Reading a lysine-edged hydrophobic patch on a thioesterase-domain protein

The most distinctive feature of this site is a phenylalanine on a strand of the target, with small and aliphatic side chains near it and a run of three lysines to one side. A binder here has to satisfy two kinds of chemistry at once: greasy contact around the aromatic ring, and polar or charged contact along the lysines. The target is a thioesterase domain-containing protein from an unclassified member of the candidate division Zixibacteria. Thioesterases as a class cleave thioester bonds. The binder is a small designed protein of 75 residues. The structures and the effects described here all come from a structure prediction model, not from measurement, and real binding may differ.

Target sequence: MKAPNYPSDWKEVKAYRNCFVCGEDNKDGLQVKFYSDGKVARAEFVPTEKVSGYKNIFHGGVMAALLDEVMIKTVIANDWVAVTTRMSLSYKRPAKVGEKILFRGEIVESKKKIVRTKGEARNDEGELLAEATGDFFIVEGELKQKLSESLER
Starting binder sequence: DDDYREVTAEIDKGKFSIKFVFDEDNELVDFDVKNEAGVSLREAERYVREQEREHPELNFDLDRIFPLLWFFLNQ

In silico complex, binder last:
């Protein structure tokens, strides 16, 4: 089995075709899959040397990209199309190359077109590695249609 | 939504319009642009700054609005 074990009501969240984090067509990307129940989104990732910063340490910028993605996946799981307007990130512990990292994003508040989320990354022992907040703006109309052309499946 | 305040600015008989929606804490919660008139980004930014000056109690959050304005106008 290639997917993580999630409850049956969790579904794989749509990916953008060429996204650095989730895109299946981006051979230079991370190609991470995300799952959601509509309020929470999750993913797993094991860093390799090609995404290291300091020797054997997972690159903080790639950590940020995964946190951004797991948070926006809560939005995409509701069939919303949105852009990130603000992100705040705190690093708590170094993440190591070869260490399985569990990502979780959750919608905290939604008011009209503004969605506020939080995200966290934990190692397999449950230790908090990093946490984030993200603000997203839901787009409608022609912009929604254009951005939706980037989605797969 | 009765709890939200709307600010709408129109020119050229609505061929260019900007709508802002604020919540009860005067924080921006919605933003929309129609640009059938072909107004440039610089002109639209000036118009947004005029609305901010006319409504000093509202938090327009220009750092959020200007990137969104770019997205709306480059469609």

The phenylalanine is the target's F137. Around it lie V83, T85 and I114 on strands and L143, K146 and L147 on a helix, while K111, K112 and K113 form the basic edge. In the starting design, the binder's Y4, V21, V29 and D30 met the lysines, and D23 formed a salt bridge with K111. The binder's second helix covered the greasier part, with R64, L68, F71 and F72 all in contact, and D61 paired with the target's R86. The chain ended at Q75, beside L143 and K146. Edits were tried one after another, each on the best design so far, called the current lead.

The first design carried L68F+Q75F. In the starting binder, L68 on the second helix rested against the target's T85 and F137, while Q75, the last residue, touched L143 and made a hydrogen bond through its backbone to K146. Predicted binding was reduced, and the start remained the current lead. The model did not settle on a trustworthy placement for this version, so its new contacts cannot be read, and the two edits cannot be told apart.

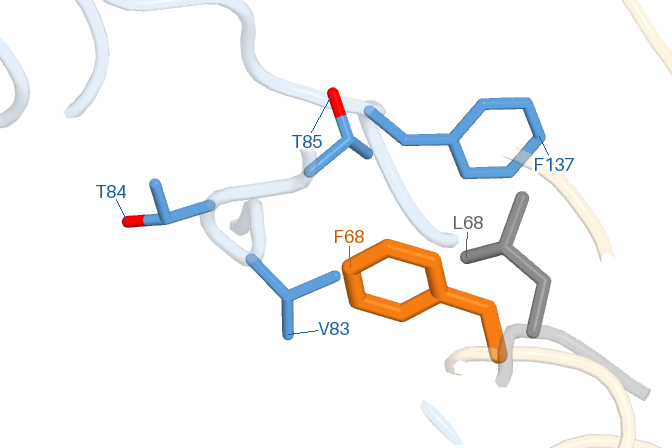
Close-up of L68F, with the old side chain in gray, the new one in orange and the target's V83, T84, T85 and F137 in blue. These views use one predicted model apiece and draw its polar contacts as dashes; the text goes by what most predictions agree on, which may be fewer bonds.

The next design made one edit, V29I, on the binder's third strand. V29 lay against the target's K111 and K112, and its backbone paired with that of K113. Predicted binding was unchanged, and the edit was not carried forward. I29 kept every one of those contacts. The likely reason is that isoleucine is only slightly larger than valine and equally nonpolar.

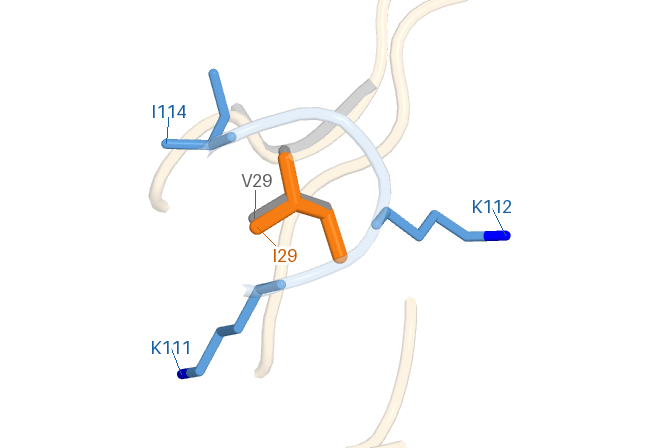
Close-up of V29I, with the target's K111, K112 and I114.

V29E+D30G changed two neighbors on the same strand. V29 had the contacts just described, and D30 touched K112 and K113 and formed a salt bridge with K113. This design was expected to be a weaker binder, so the current lead stood. Again no reliable placement was found, and the contacts do not explain the result. One edit added an acid near the lysines and the other removed one, so charge alone offers no simple account.

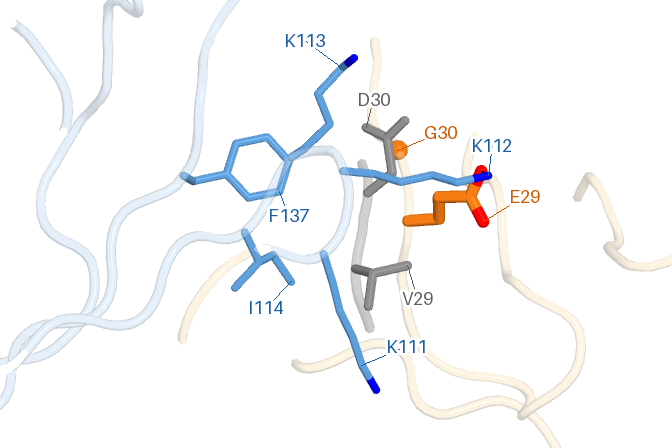
Close-up of V29E+D30G, with the target's K111, K112, K113, I114 and F137.

L28M+L68I paired a loop residue with a helix residue. L28 made only slight contact with the target's I114, and L68 sat on T85 and F137. Predicted binding was unchanged, and neither edit was kept. M28 still grazed I114 and I68 still met T85 and F137, although the binder's F72 lost its contact with F137. All the side chains exchanged were nonpolar and of similar size, which probably accounts for the small effect.

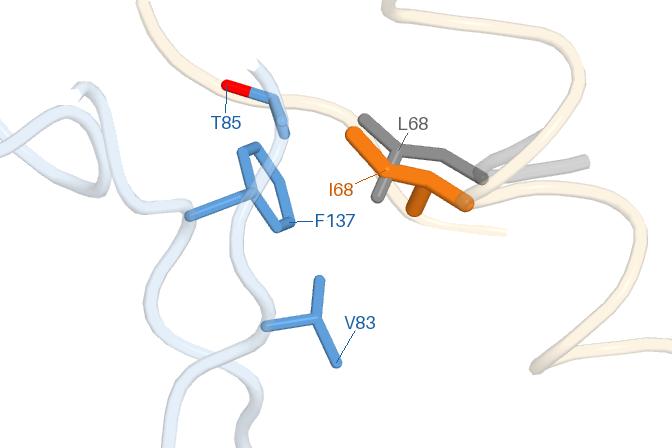
Close-up of L68I, with the target's V83, T85 and F137.

Q75Y then changed the end of the chain alone. Q75 touched L143 and hydrogen-bonded to K146 through its backbone. The edit was predicted to improve binding, and the design became the current lead. Y75 reached L143, K146 and L147, although the backbone hydrogen bond was no longer seen. The gain probably reflects the larger aromatic side chain, which covers more of the target's helix than glutamine did.

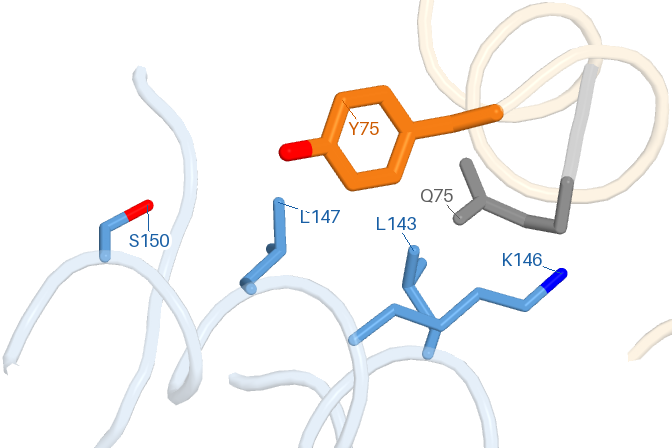
Close-up of Q75Y, the old binder laid onto the new pose, with the target's L143, K146, L147 and S150.

F20L+Y75Q was tried on that lead. F20, on the binder's second strand, had no steady contact with the target, while Y75 held L143, K146 and L147. The pair was predicted to impair binding and was dropped. L20 likewise made no steady contact, and neither did Q75. Lost contact at the chain end is the likelier cause, but the design does not separate it from any effect of F20L within the binder.

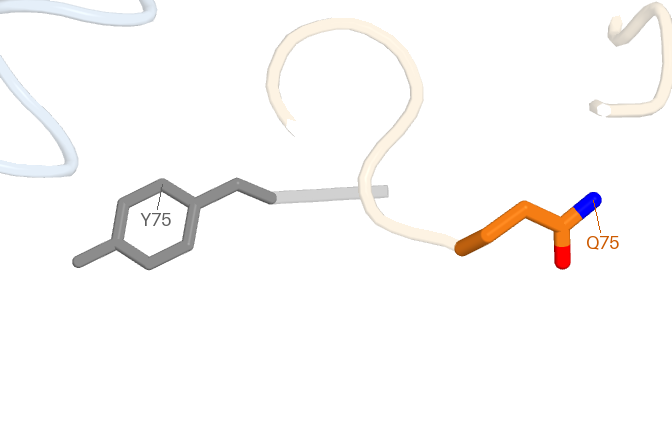
Close-up of Y75Q, the old binder laid onto the new pose, with no target residue near enough to be drawn.

Y4Q+V29I returned to the lysine edge. Y4, in a loop near the start of the binder, lay on K112, and V29 held K111 and K112 with its backbone paired to K113. Predicted binding stayed level, and the current lead was kept. Q4 only grazed K112, I29 repeated the valine's contacts, and D30 gained a salt bridge with K112. That new charge pairing may have offset the weaker contact from position 4.

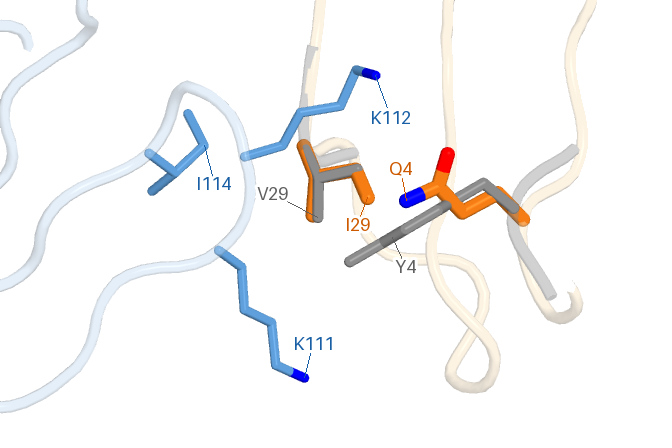
Close-up of Y4Q+V29I, with the target's K111, K112 and I114.

Y4H tested position 4 by itself, again starting from a tyrosine that lay on K112. It made no clear difference to predicted binding, and the tyrosine stayed in the lead. H4 had no steady contact with the target, and D30 once more formed a salt bridge with K112. The tyrosine's contact with this lysine seems to be dispensable in the model, perhaps because the nearby aspartate can make up for it.

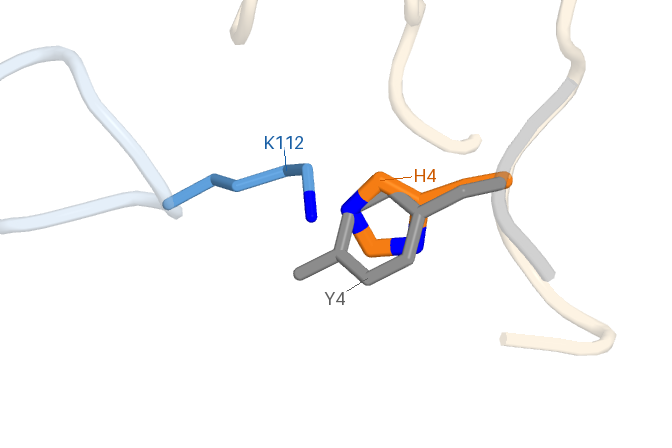
Close-up of Y4H, with the target's K112.

V29E+F31L placed two edits on the third strand. V29 had its usual contacts with K111, K112 and K113, and F31 sat on the target's F137. The design was expected to be a weaker binder, and neither edit was carried forward. E29 kept K112 and the backbone pairing with K113 but lost K111, and L31 still touched F137. D30 gained a salt bridge with K112, while Y4 and V21 both lost their contact with that residue. The loss of nonpolar cover over the lysines may be to blame, though the share of each edit is unknown.

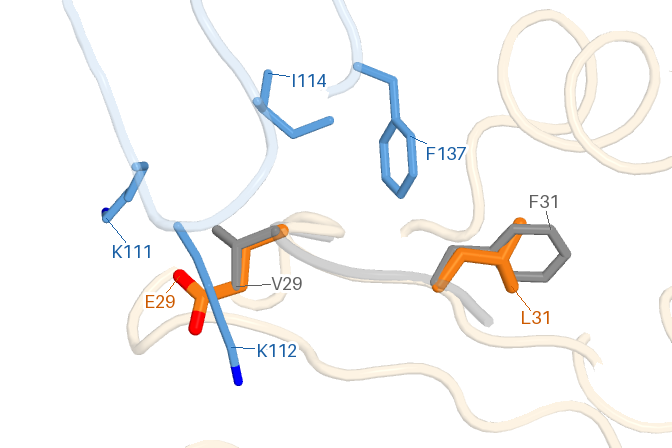
Close-up of V29E+F31L, with the target's K111, K112, I114 and F137.

D30S removed a charge from the same strand. D30 touched K112 and K113 and formed a salt bridge with K113. Predicted binding was unchanged, and the aspartate stayed in the lead. S30 kept contact with K113 only, and the salt bridge was gone. It appears that this charge pair adds little in the model, possibly because such pairs are often weak where water can reach them.

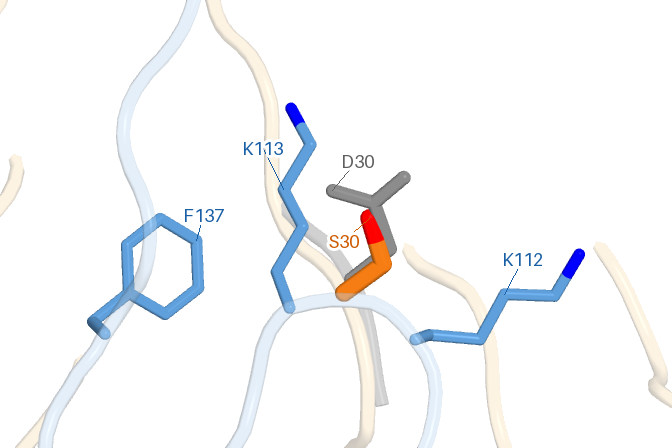
Close-up of D30S, with the target's K112, K113 and F137.

P67L+F72Y moved to the second helix. P67 had no steady contact with the target, and F72 rested on F137. Together the edits were expected to help, and both were carried into a new current lead. L67 now met V83 and T85, and Y72 touched L143 in place of F137. L68 lost its contact with T85, and R64 no longer lay close to the like-charged R86. The new nonpolar contact from L67 is a plausible source of the gain, but the pair does not show how much F72Y contributed.

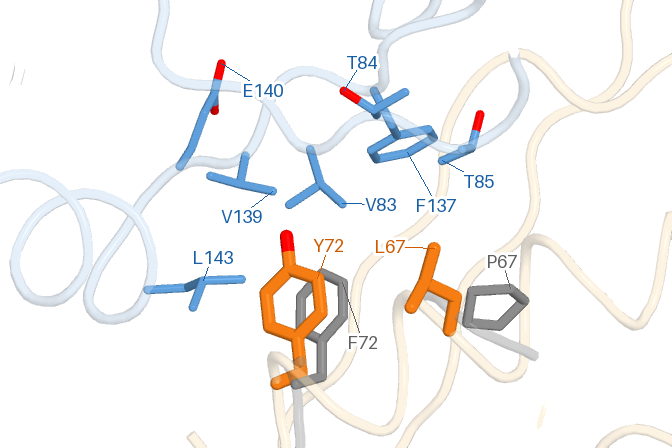
Close-up of P67L+F72Y, with the target's V83, T84, T85, F137, V139, E140 and L143.

R64M+L68I followed on the same helix. R64 touched T85 and I114 and formed a salt bridge with the target's D135, while L68 now met F137 alone. This design was expected to be a stronger binder and became the current lead with both edits. M64 kept T85 and I114 and added F137, and I68 reached V83 as well as F137. The salt bridge to D135 was given up, as was one between the binder's E24 and K111. An uncharged, flexible side chain probably suits this largely nonpolar patch better than arginine, although the credit is shared with L68I.

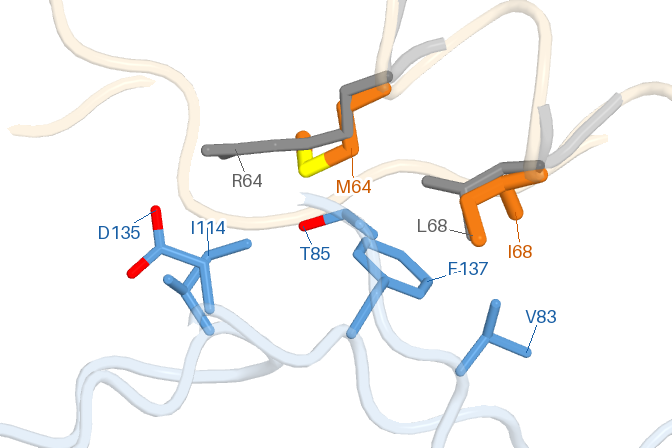
Close-up of R64M+L68I, with the target's V83, T85, I114, D135 and F137.

I68F+Y72S changed two positions on that helix. I68 sat on V83 and F137, and Y72 on L143. Predicted binding was greatly reduced, and the lead was unaffected. F68 reached F137, V139 and L143 but lost V83, and S72 only grazed L143. L67 also lost V83, while D63 gained a salt bridge with R86. The small, polar serine gives up most of the tyrosine's contact, and the bulkier F68 may have disturbed its surroundings, but the two effects cannot be separated.

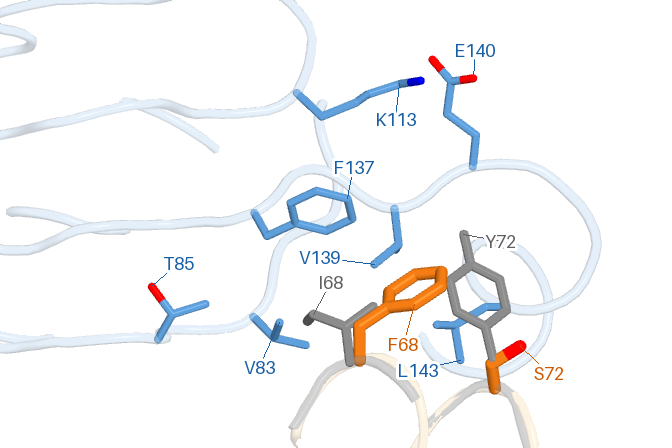
Close-up of I68F+Y72S, with the target's V83, T85, K113, F137, V139, E140 and L143.

I68D+Y75S combined the helix with the chain end. I68 met V83 and F137, and Y75 held L143, K146 and L147. The pair was expected to hurt binding badly, and it was dropped. D68 still touched F137 but not V83, L67 lost V83 too, and S75 only brushed L143 and K146. D23 also came near the like-charged E109. A charged side chain against a nonpolar patch is a likely part of the problem, alongside the lost cover at position 75.

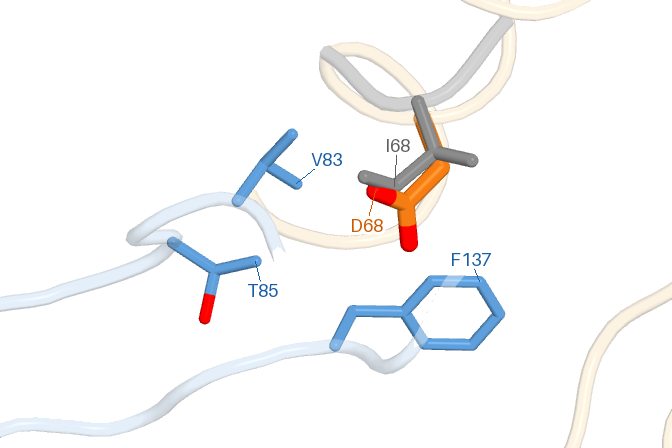
Close-up of I68D, with the target's V83, T85 and F137.

F71Y added one hydroxyl group. F71, on the second helix, lay against V83, L143 and L147. Predicted binding was unchanged, and the phenylalanine was retained. Y71 touched the same three residues. The two side chains share an aromatic ring of the same size, which probably explains why the model saw no difference.

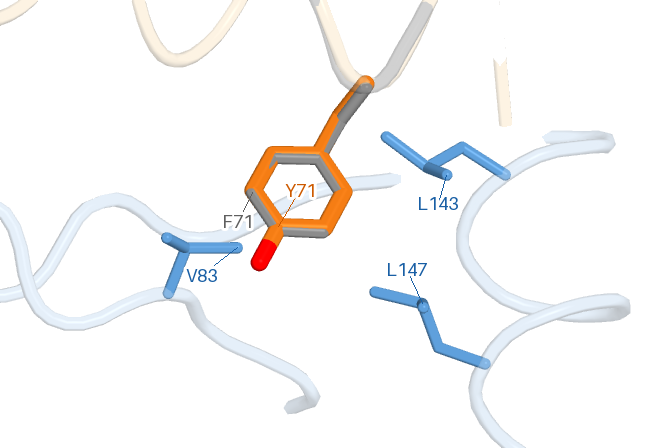
Close-up of F71Y, with the target's V83, L143 and L147.

D32Q altered a residue at the rim. D32, on the third strand, made only slight contact with K113. The edit neither helped nor hurt in the model's estimate, and it was not carried forward. Q32 had no steady contact, while the side chain of Y72 picked up a hydrogen bond to the backbone of the target's E140. Position 32 had little contact to lose, so a small effect is unsurprising.

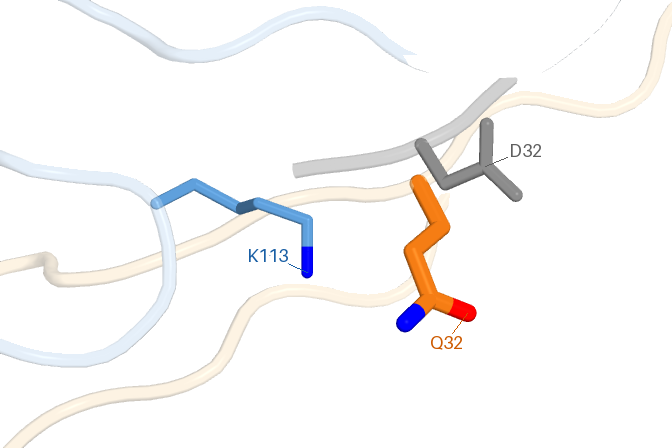
Close-up of D32Q, with the target's K113.

M64A+Y75D shortened one side chain and put a charge in place of another. M64 covered T85, I114 and F137, and Y75 covered L143, K146 and L147. The design was predicted to be a weaker binder, and the current lead stood. A64 kept only T85, and D75 only grazed K146. Both positions lost nonpolar contact, which likely outweighed any attraction between the aspartate and the lysine.

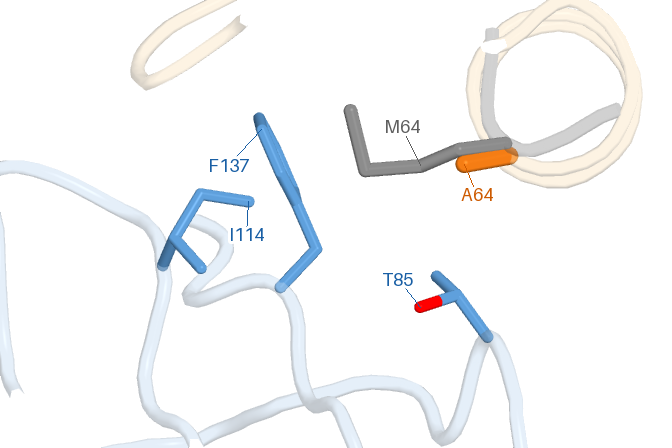
Close-up of M64A, with the target's T85, I114 and F137.

L67V+Y75Q again involved the helix and the chain end. L67 sat on V83 and T85, and Y75 on L143, K146 and L147. Predicted binding was greatly reduced, and neither edit was kept. V67 only grazed T84, and Q75 held on to L143 alone. Valine is shorter than leucine and may not extend far enough to cover V83 and T85, while the glutamine gave up part of the tyrosine's contact. Their separate shares are unknown.

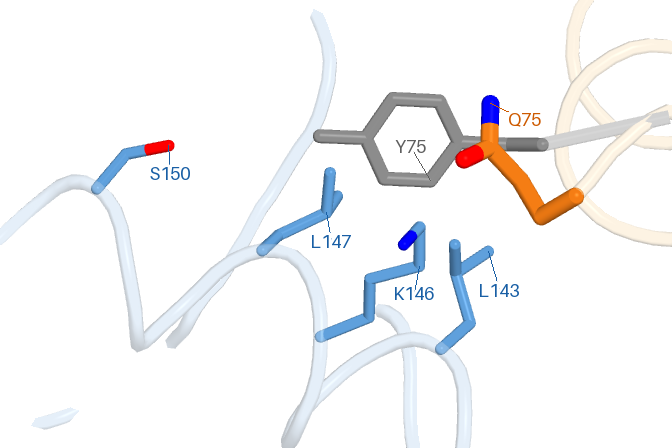
Close-up of Y75Q, with the target's L143, K146, L147 and S150.

The overall best was therefore the design reached with R64M+L68I. It differs from the start by R64M, P67L, L68I, F72Y and Q75Y, and its predicted binding is far stronger than that of the start.

Final binder sequence: DDDYREVTAEIDKGKFSIKFVFDEDNELVDFDVKNEAGVSLREAERYVREQEREHPELNFDLDMIFLILWFYLNY

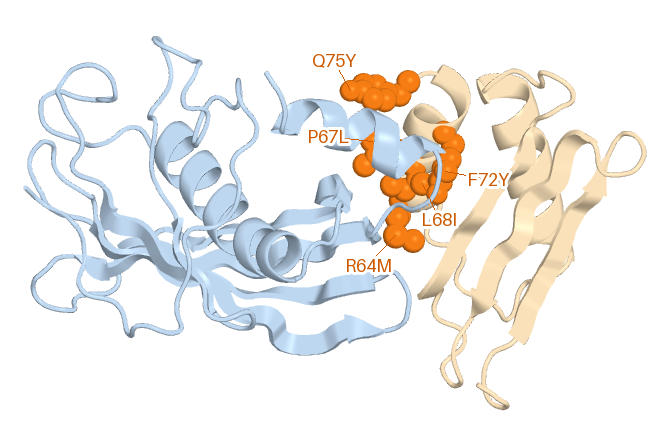
The whole final complex, with the target in pale blue, the binder in pale orange and the side chains that differ from the start as orange spheres.

For this target, the predictions favor a binder whose second helix and chain end carry a continuous nonpolar surface. Position 75 has the clearest evidence: tyrosine improved on glutamine when changed alone, and designs that replaced it with glutamine, serine or aspartate all fell back, though each carried a second edit. Along the helix, the favored residues are methionine at 64, against T85, I114 and F137; leucine at 67, against V83 and T85; isoleucine at 68, against V83 and F137; and tyrosine at 72, against L143. These arrived in pairs, so their individual worth is less certain. Position 71 needs an aromatic ring over V83, L143 and L147, and phenylalanine and tyrosine served equally well.

At the lysine edge, position 29 favors valine or isoleucine. Positions 4, 30 and 32 tolerated polar replacements, so individual contacts there seem to matter less than their number suggests. The salt bridges from D23 to K111 and from D61 to R86 were never tested by an edit.

What to avoid follows from the same pattern, with the caution that every weaker design carried two edits. The predictions disfavor aspartate or phenylalanine at 68, short side chains at 64 and 67, serine at 72, and small or charged residues at 75. They also disfavor glutamate at 29, even with lysines close by: opposite charge alone did not make up for lost nonpolar cover.